# Shaping a nanobody against a 3-hydroxyacyl-CoA dehydrogenase

The target is 3-hydroxyacyl-CoA dehydrogenase from Luteipulveratus, possibly a single domain of it.

Target sequence: MDFRRPDADPYFGPQATGRADLPDPTAWARQVLAATLESISGARAPHQLTRCMTADVHARVVRRHRVSQRRGAAVQRTQVRRLRVDEPVDGVAEVAAVVVLDERVRAVAMRLNGADGRWLVTELVIG

Starting nanobody, numbered sequentially along the chain: QVQLQESGGGLVQPGGSLRLSCAASGTDVGINMVGWYRQAPGKERELVASIMSDDLTYYAESVEGRFTISRDNVKNTLYLQMNSLKPEDTAMYYCRDEYRYSWGQGTQVTVSS

Co-folded model of the target and the binder:
Amino acid sequence: MDFRRPDADPYFGPQATGRADLPDPTAWARQVLAATLESISGARAPHQLTRCMTADVHARVVRRHRVSQRRGAAVQRTQVRRLRVDEPVDGVAEVAAVVVLDERVRAVAMRLNGADGRWLVTELVIG
Amino acid sequence: QVQLQESGGGLVQPGGSLRLSCAASGTDVGINMVGWYRQAPGKERELVASIMSDDLTYYAESVEGRFTISRDNVKNTLYLQMNSLKPEDTAMYYCRDEYRYSWGQGTQVTVSS
């Protein structure tokens, strides 16, 4: 991609992060979503995701992880089949994906916000 | 500036192994989100594996269980250990720093009997 976005904000300190100081949201979202699905299925420890999402979103992942653990279910395969990213404003990404979870094809929506040089999942909806 | 240099490609028989290296300068592959991509003839470049600073890794389904991504923070080098290679793994392999949007020049992997 050509250099069409402005340079990073020169102001130092914790604040919203512009795109120049964030990793590729498509690559990031794919990795984090895959790890989240593995956690929901019981295959990945949810604490690995603590720094990738808000506390509210993380708590929902933990709850779903515990449900899967209590079922004693065999590890189910998860998959990210399709993933699209739209960036409505600098430092915000909206993700739509089609996944396999619990042997079903599910729609997923995520919202990512840039803060402190990192993406953070601030909303997660699994259909 | 940022320089990424891949090496370790070559010709190998099916079932064989290769270890790719990506030496970096001007960026820190020990802490950035970094990944390996590949491009086969007639196909788009695809993500093969990636690693984040929090030890979170990703593998494409086609390589999971056979490939391992790792890095050496002292040498500022990213690795891809490729085992049980198949003809379908034949491609030009690239490393990428996801923060800098930087690519290496690529290293060719050819799996052929």

All structures and outcomes here come from comparing predicted complexes, not from measurement.

## CDR3 and the surrounding loops

The first variant changes Y to R at position 101, in CDR3: a probable improvement in binding. The tyrosine hydrogen-bonds to target R19 and lies against R19 and D24. Arginine keeps the D24 contact and hydrogen-bonds to the backbone of target R19 and L22, which likely suits its long, donor-tipped side chain. This variant becomes the incumbent, the design to beat.

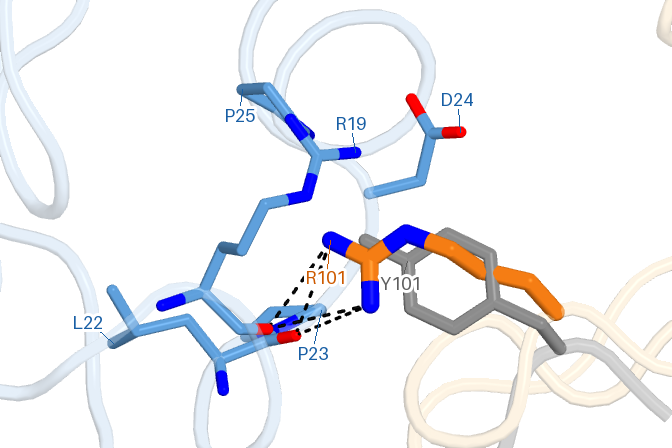
Y to R at position 101 near target R19, L22 and D24, with the old side chain gray, the new one orange and target residues blue. Here and below, any dashes link polar atoms that lie close in one sampled model; only those that persist from model to model count as bonds in the text.

Relative to the incumbent, I to N at position 31 (CDR1) with S to W at position 53 (CDR2) is predicted to favor complex formation. Binder position 31 has no stable contact either way. Serine 53 has none either, but tryptophan rests against target R51 and R118. Aromatic rings pair well with arginine, so W53 is the likelier contributor, though neither mutation is tested alone. Both are carried forward.

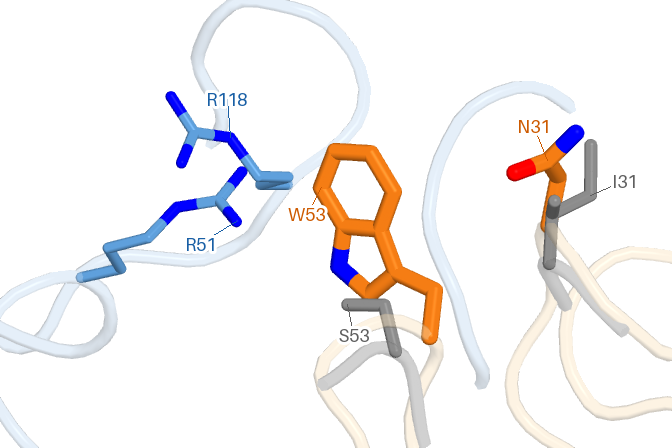
S to W at position 53 and I to N at position 31, with target R51 and R118.

R to K at position 96 with E to R at position 98, both in CDR3, greatly impairs predicted binding. In the incumbent, binder R96 forms a salt bridge with target D24, while binder E98 bonds to D24 backbone to backbone, despite their like charges. The variant cannot be placed reliably, so adding positive charge near D24 is no simple remedy. The incumbent stays.

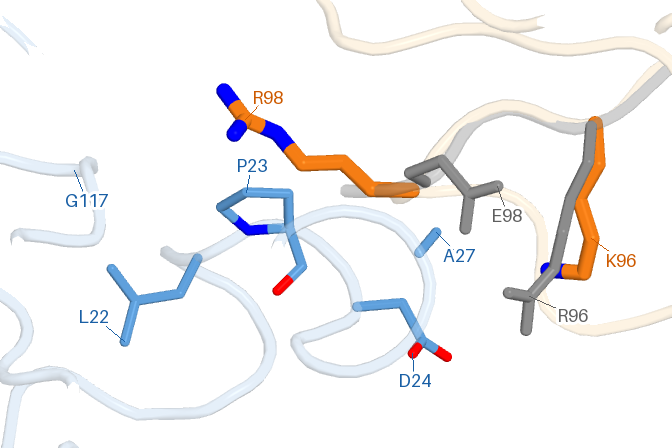
R to K at position 96 and E to R at position 98, overlaid on the earlier pose near target D24 and A27.

For Y to W at position 99, in CDR3, the model reports severely impaired binding. The tyrosine lies along target D21, L22 and P23 and hydrogen-bonds to the backbone of G117. Tryptophan leaves the binding position uncertain, perhaps because it is too bulky or cannot reproduce that bond.

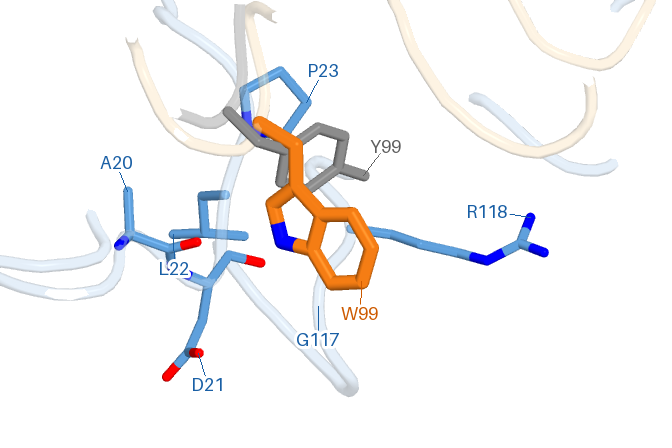
Y to W at position 99 beside target D21, L22, P23 and G117.

## CDR2 and CDR3 along the target's helices and loops

Introduce I to V at position 51 and L to G at position 56, both in CDR2, and predicted binding declines steeply. Binder I51 only grazes target Q31, whereas binder L56 touches target A35 and bonds to Q31 through its backbone. No dependable complex emerges. Removing the leucine side chain is the more drastic change and the likelier cause.

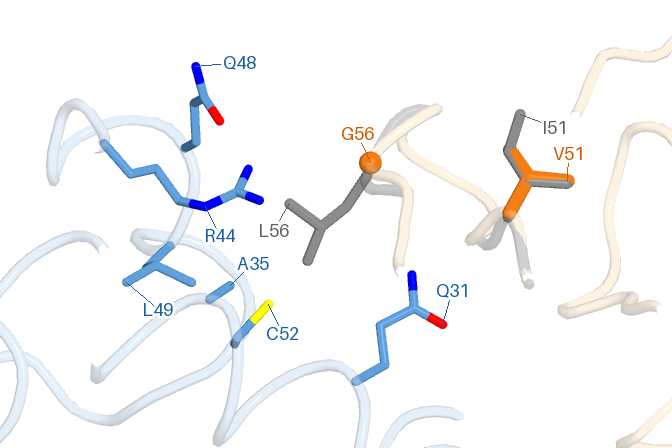
I to V at position 51 and L to G at position 56, overlaid on the earlier pose near target Q31, A35 and L49.

Next come E to Y at position 98 and Y to F at position 99: a probable large impairment. Phenylalanine lacks the hydroxyl available for bonding to target G117, and the new tyrosine puts a ring beside target D24 and A27. With no trustworthy placement, the two effects cannot be separated.

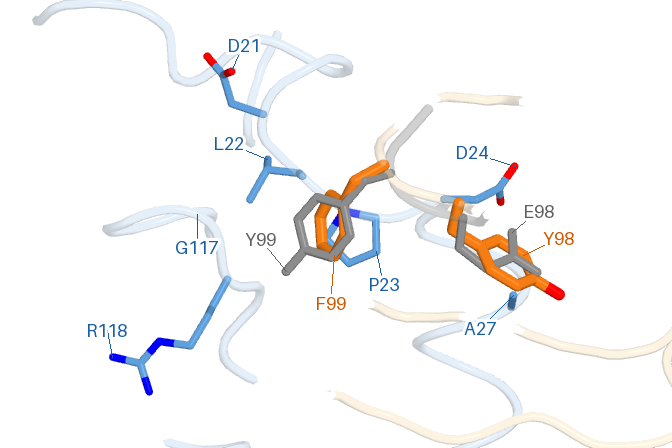
E to Y at position 98 and Y to F at position 99, overlaid on the earlier pose near target P23, D24 and G117.

Compared with the incumbent, R to Q at position 101 is expected to disfavor complex formation strongly. Arginine bonds to the backbone of target R19 and L22 despite the nearby positive charge of R19. Glutamine loses those bonds and merely brushes target D24. It can donate hydrogen bonds too, but probably lacks the reach.

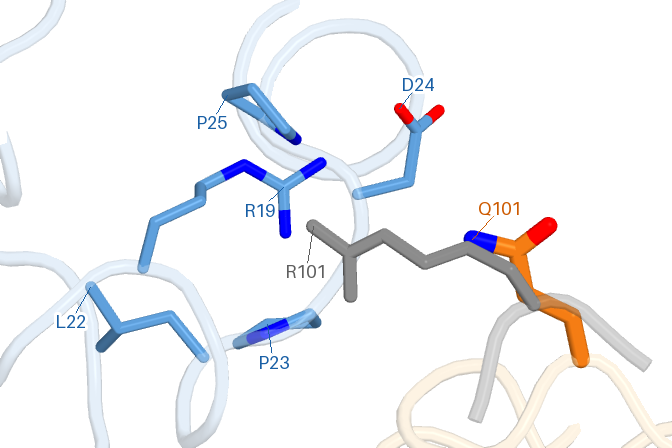
R to Q at position 101 near target R19, L22 and D24.

Y to T at position 58, in CDR2, with Y to L at position 99 weakens predicted binding. Binder Y58 covers target R30, Q31 and A34, while threonine reaches only Q31, adding a hydrogen bond there. Leucine 99 keeps target D21 and L22 but loses P23 and the G117 bond. Binder S50 and L56 also lose their bonds to Q31, and gains elsewhere, including a salt bridge from binder D54 to target R51, apparently do not compensate.

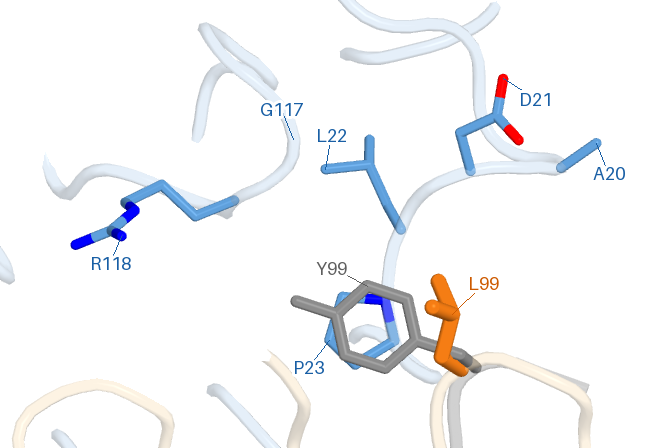
Y to L at position 99 beside target D21, L22, P23 and G117.

For D to G at position 54, in CDR2, with Y to N at position 99, the model reports improved binding. Binder D54, salt-bridged to target R51 and R118 at the start, by now hardly meets R51, and glycine does the same. Asparagine 99 retains target L22 and P23 and hydrogen-bonds to the backbone of both D21 and G117, suggesting that a compact amide can replace the ring. Contacts also shift elsewhere, with binder L47 reaching target Q31 and binder L56 losing its bond to it. Neither mutation can claim sole credit, and both enter the incumbent.

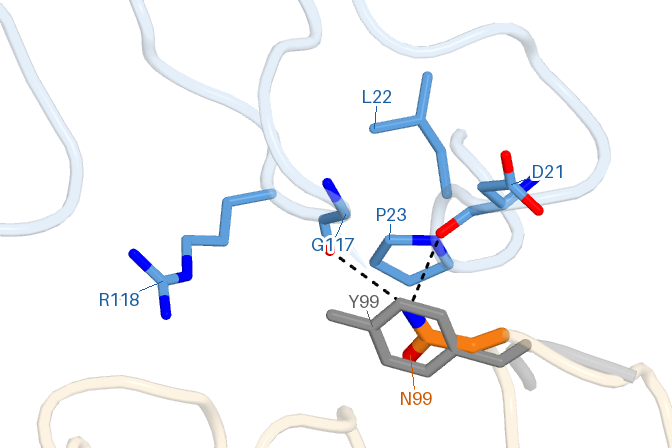
Y to N at position 99 beside target D21, L22, P23 and G117.

## CDR1 and CDR3

Introduce G to S at position 30, in CDR1, and predicted binding hardly shifts. Neither residue holds a contact with the target, so the added hydroxyl has no evident partner. The incumbent keeps its glycine.

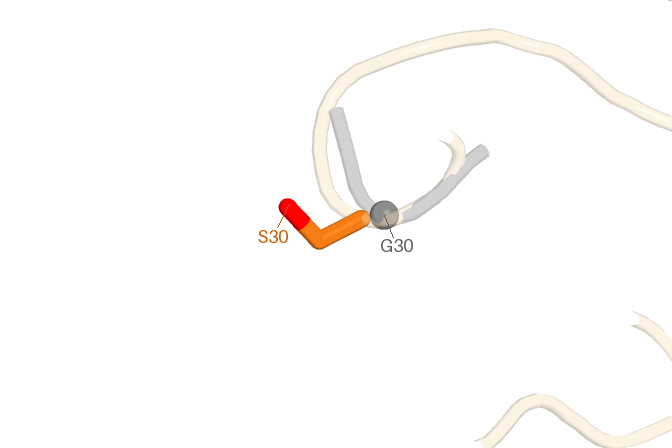
G to S at position 30, with no target residue close enough to draw.

R to K at position 100, in CDR3, is a probable wash. The charge is preserved, and neither side chain engages the target consistently. Binder M52 loses contact with target Q31 at no apparent cost, and the incumbent is retained.

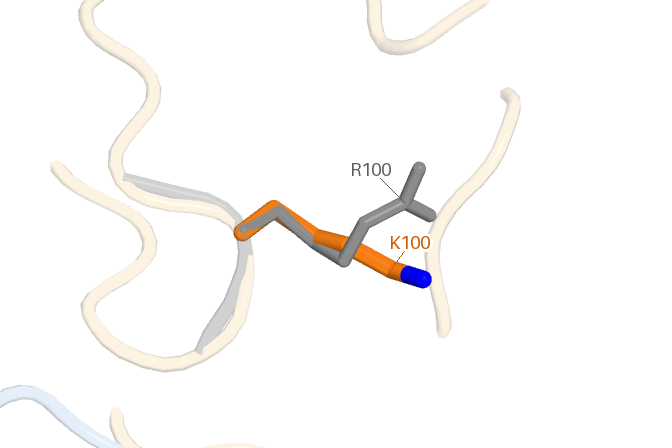
R to K at position 100, with the old binder overlaid on the new pose and no target residue close enough to draw.

Against the incumbent, E to N at position 98 with N to T at position 99 is predicted to disfavor binding heavily. Both new residues only skim the target. Position 98 loses its backbone bond to target D24, and position 99 its bonds to target D21 and G117. Polarity alone seems insufficient without the right length and shape.

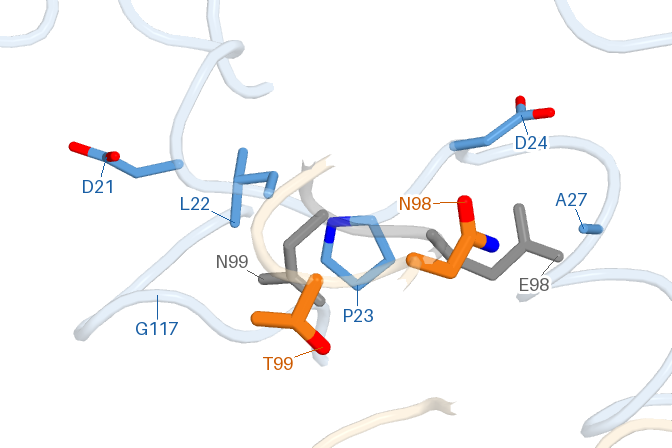
E to N at position 98 and N to T at position 99 near target D21, P23, D24 and G117.

## The faces around target Q31 and P23

S to A at position 50, in CDR2, sharply impairs predicted binding. The serine hydrogen-bonds to target Q31. Alanine removes only the hydroxyl, yet the model can no longer settle on a complex, which suggests this bond is an anchor.

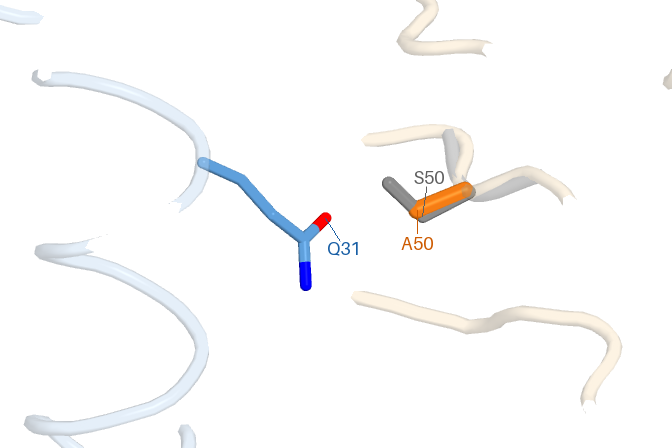
S to A at position 50, overlaid on the earlier pose beside target Q31.

For S to L at position 50 with R to T at position 101, the model reports much poorer binding. Leucine cannot replace the serine's bond to target Q31, and threonine is probably too short to reach the backbone of target L22. No reliable placement results, and earlier single mutations suggest that either change could suffice.

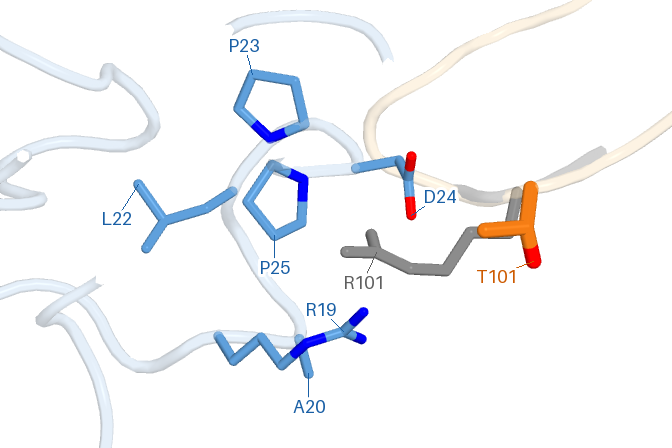
R to T at position 101, overlaid on the earlier pose near target R19, L22 and D24.

Introduce G to D at position 54 and L to G at position 56, and expected binding falls steeply. The restored aspartate finds no lasting partner. Binder L56 nestles among target A35, Q48, L49 and C52, and glycine gives all of these up for a backbone bond to target Q31. Binder T57 also loses its bond to target R44. Both variants with G56 fare badly, pointing to the leucine's packing, though neither isolates it.

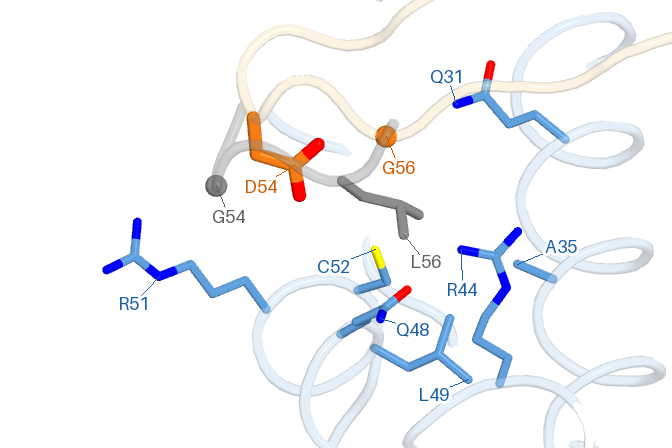
G to D at position 54 and L to G at position 56 near target A35, Q48, L49, R51 and C52.

E to L at position 98 with N to M at position 99 gives a probable large impairment. Hydrophobic side chains replace polar ones along target D21 to D24, and methionine cannot mimic the amide's bonds to target D21 and G117. The complex is too uncertain to apportion the loss.

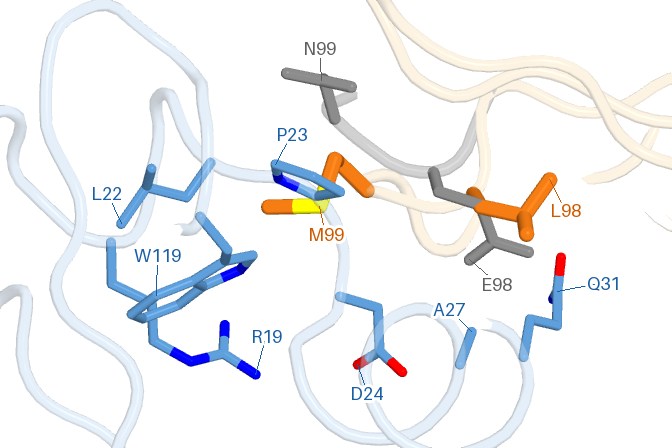
E to L at position 98 and N to M at position 99, overlaid on the earlier pose near target L22, P23 and D24.

## What the target asks of a binder

The best design carries N31, W53, G54, N99 and R101. Its interface is confidently modelled, and it is predicted to bind far better than the starting nanobody.

Final sequence: QVQLQESGGGLVQPGGSLRLSCAASGTDVGNNMVGWYRQAPGKERELVASIMWGDLTYYAESVEGRFTISRDNVKNTLYLQMNSLKPEDTAMYYCRDENRRSWGQGTQVTVSS

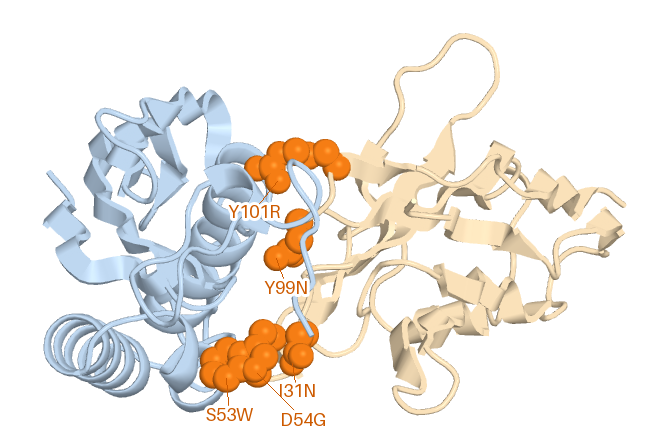
The final complex, with the target pale blue, the binder pale orange and side chains that differ from the start as orange spheres.

Along target R19 to D24, the predictions favor well-placed hydrogen-bond donors: a long arginine at binder position 101 and a compact asparagine at 99, both reaching target backbone. They also favor keeping binder E98 despite the neighboring acid, although it is only ever replaced alongside another mutation.

On the helical face, they favor a small hydroxyl at binder position 50 for target Q31, leucine at 56 for the patch around target A35 and L49, and aromatic rings at 58, against target Q31 and A34, and at 53, against target R51 and R118. Binder M33, M52 and the salt bridge from binder E61 to target R77 also contribute contacts but go untested.

Binder positions 30 and 100 tolerate the mild changes tried. The predictions argue against removing the hydroxyl at 50, stripping the side chain at 56, shortening 101 or putting tryptophan at 99.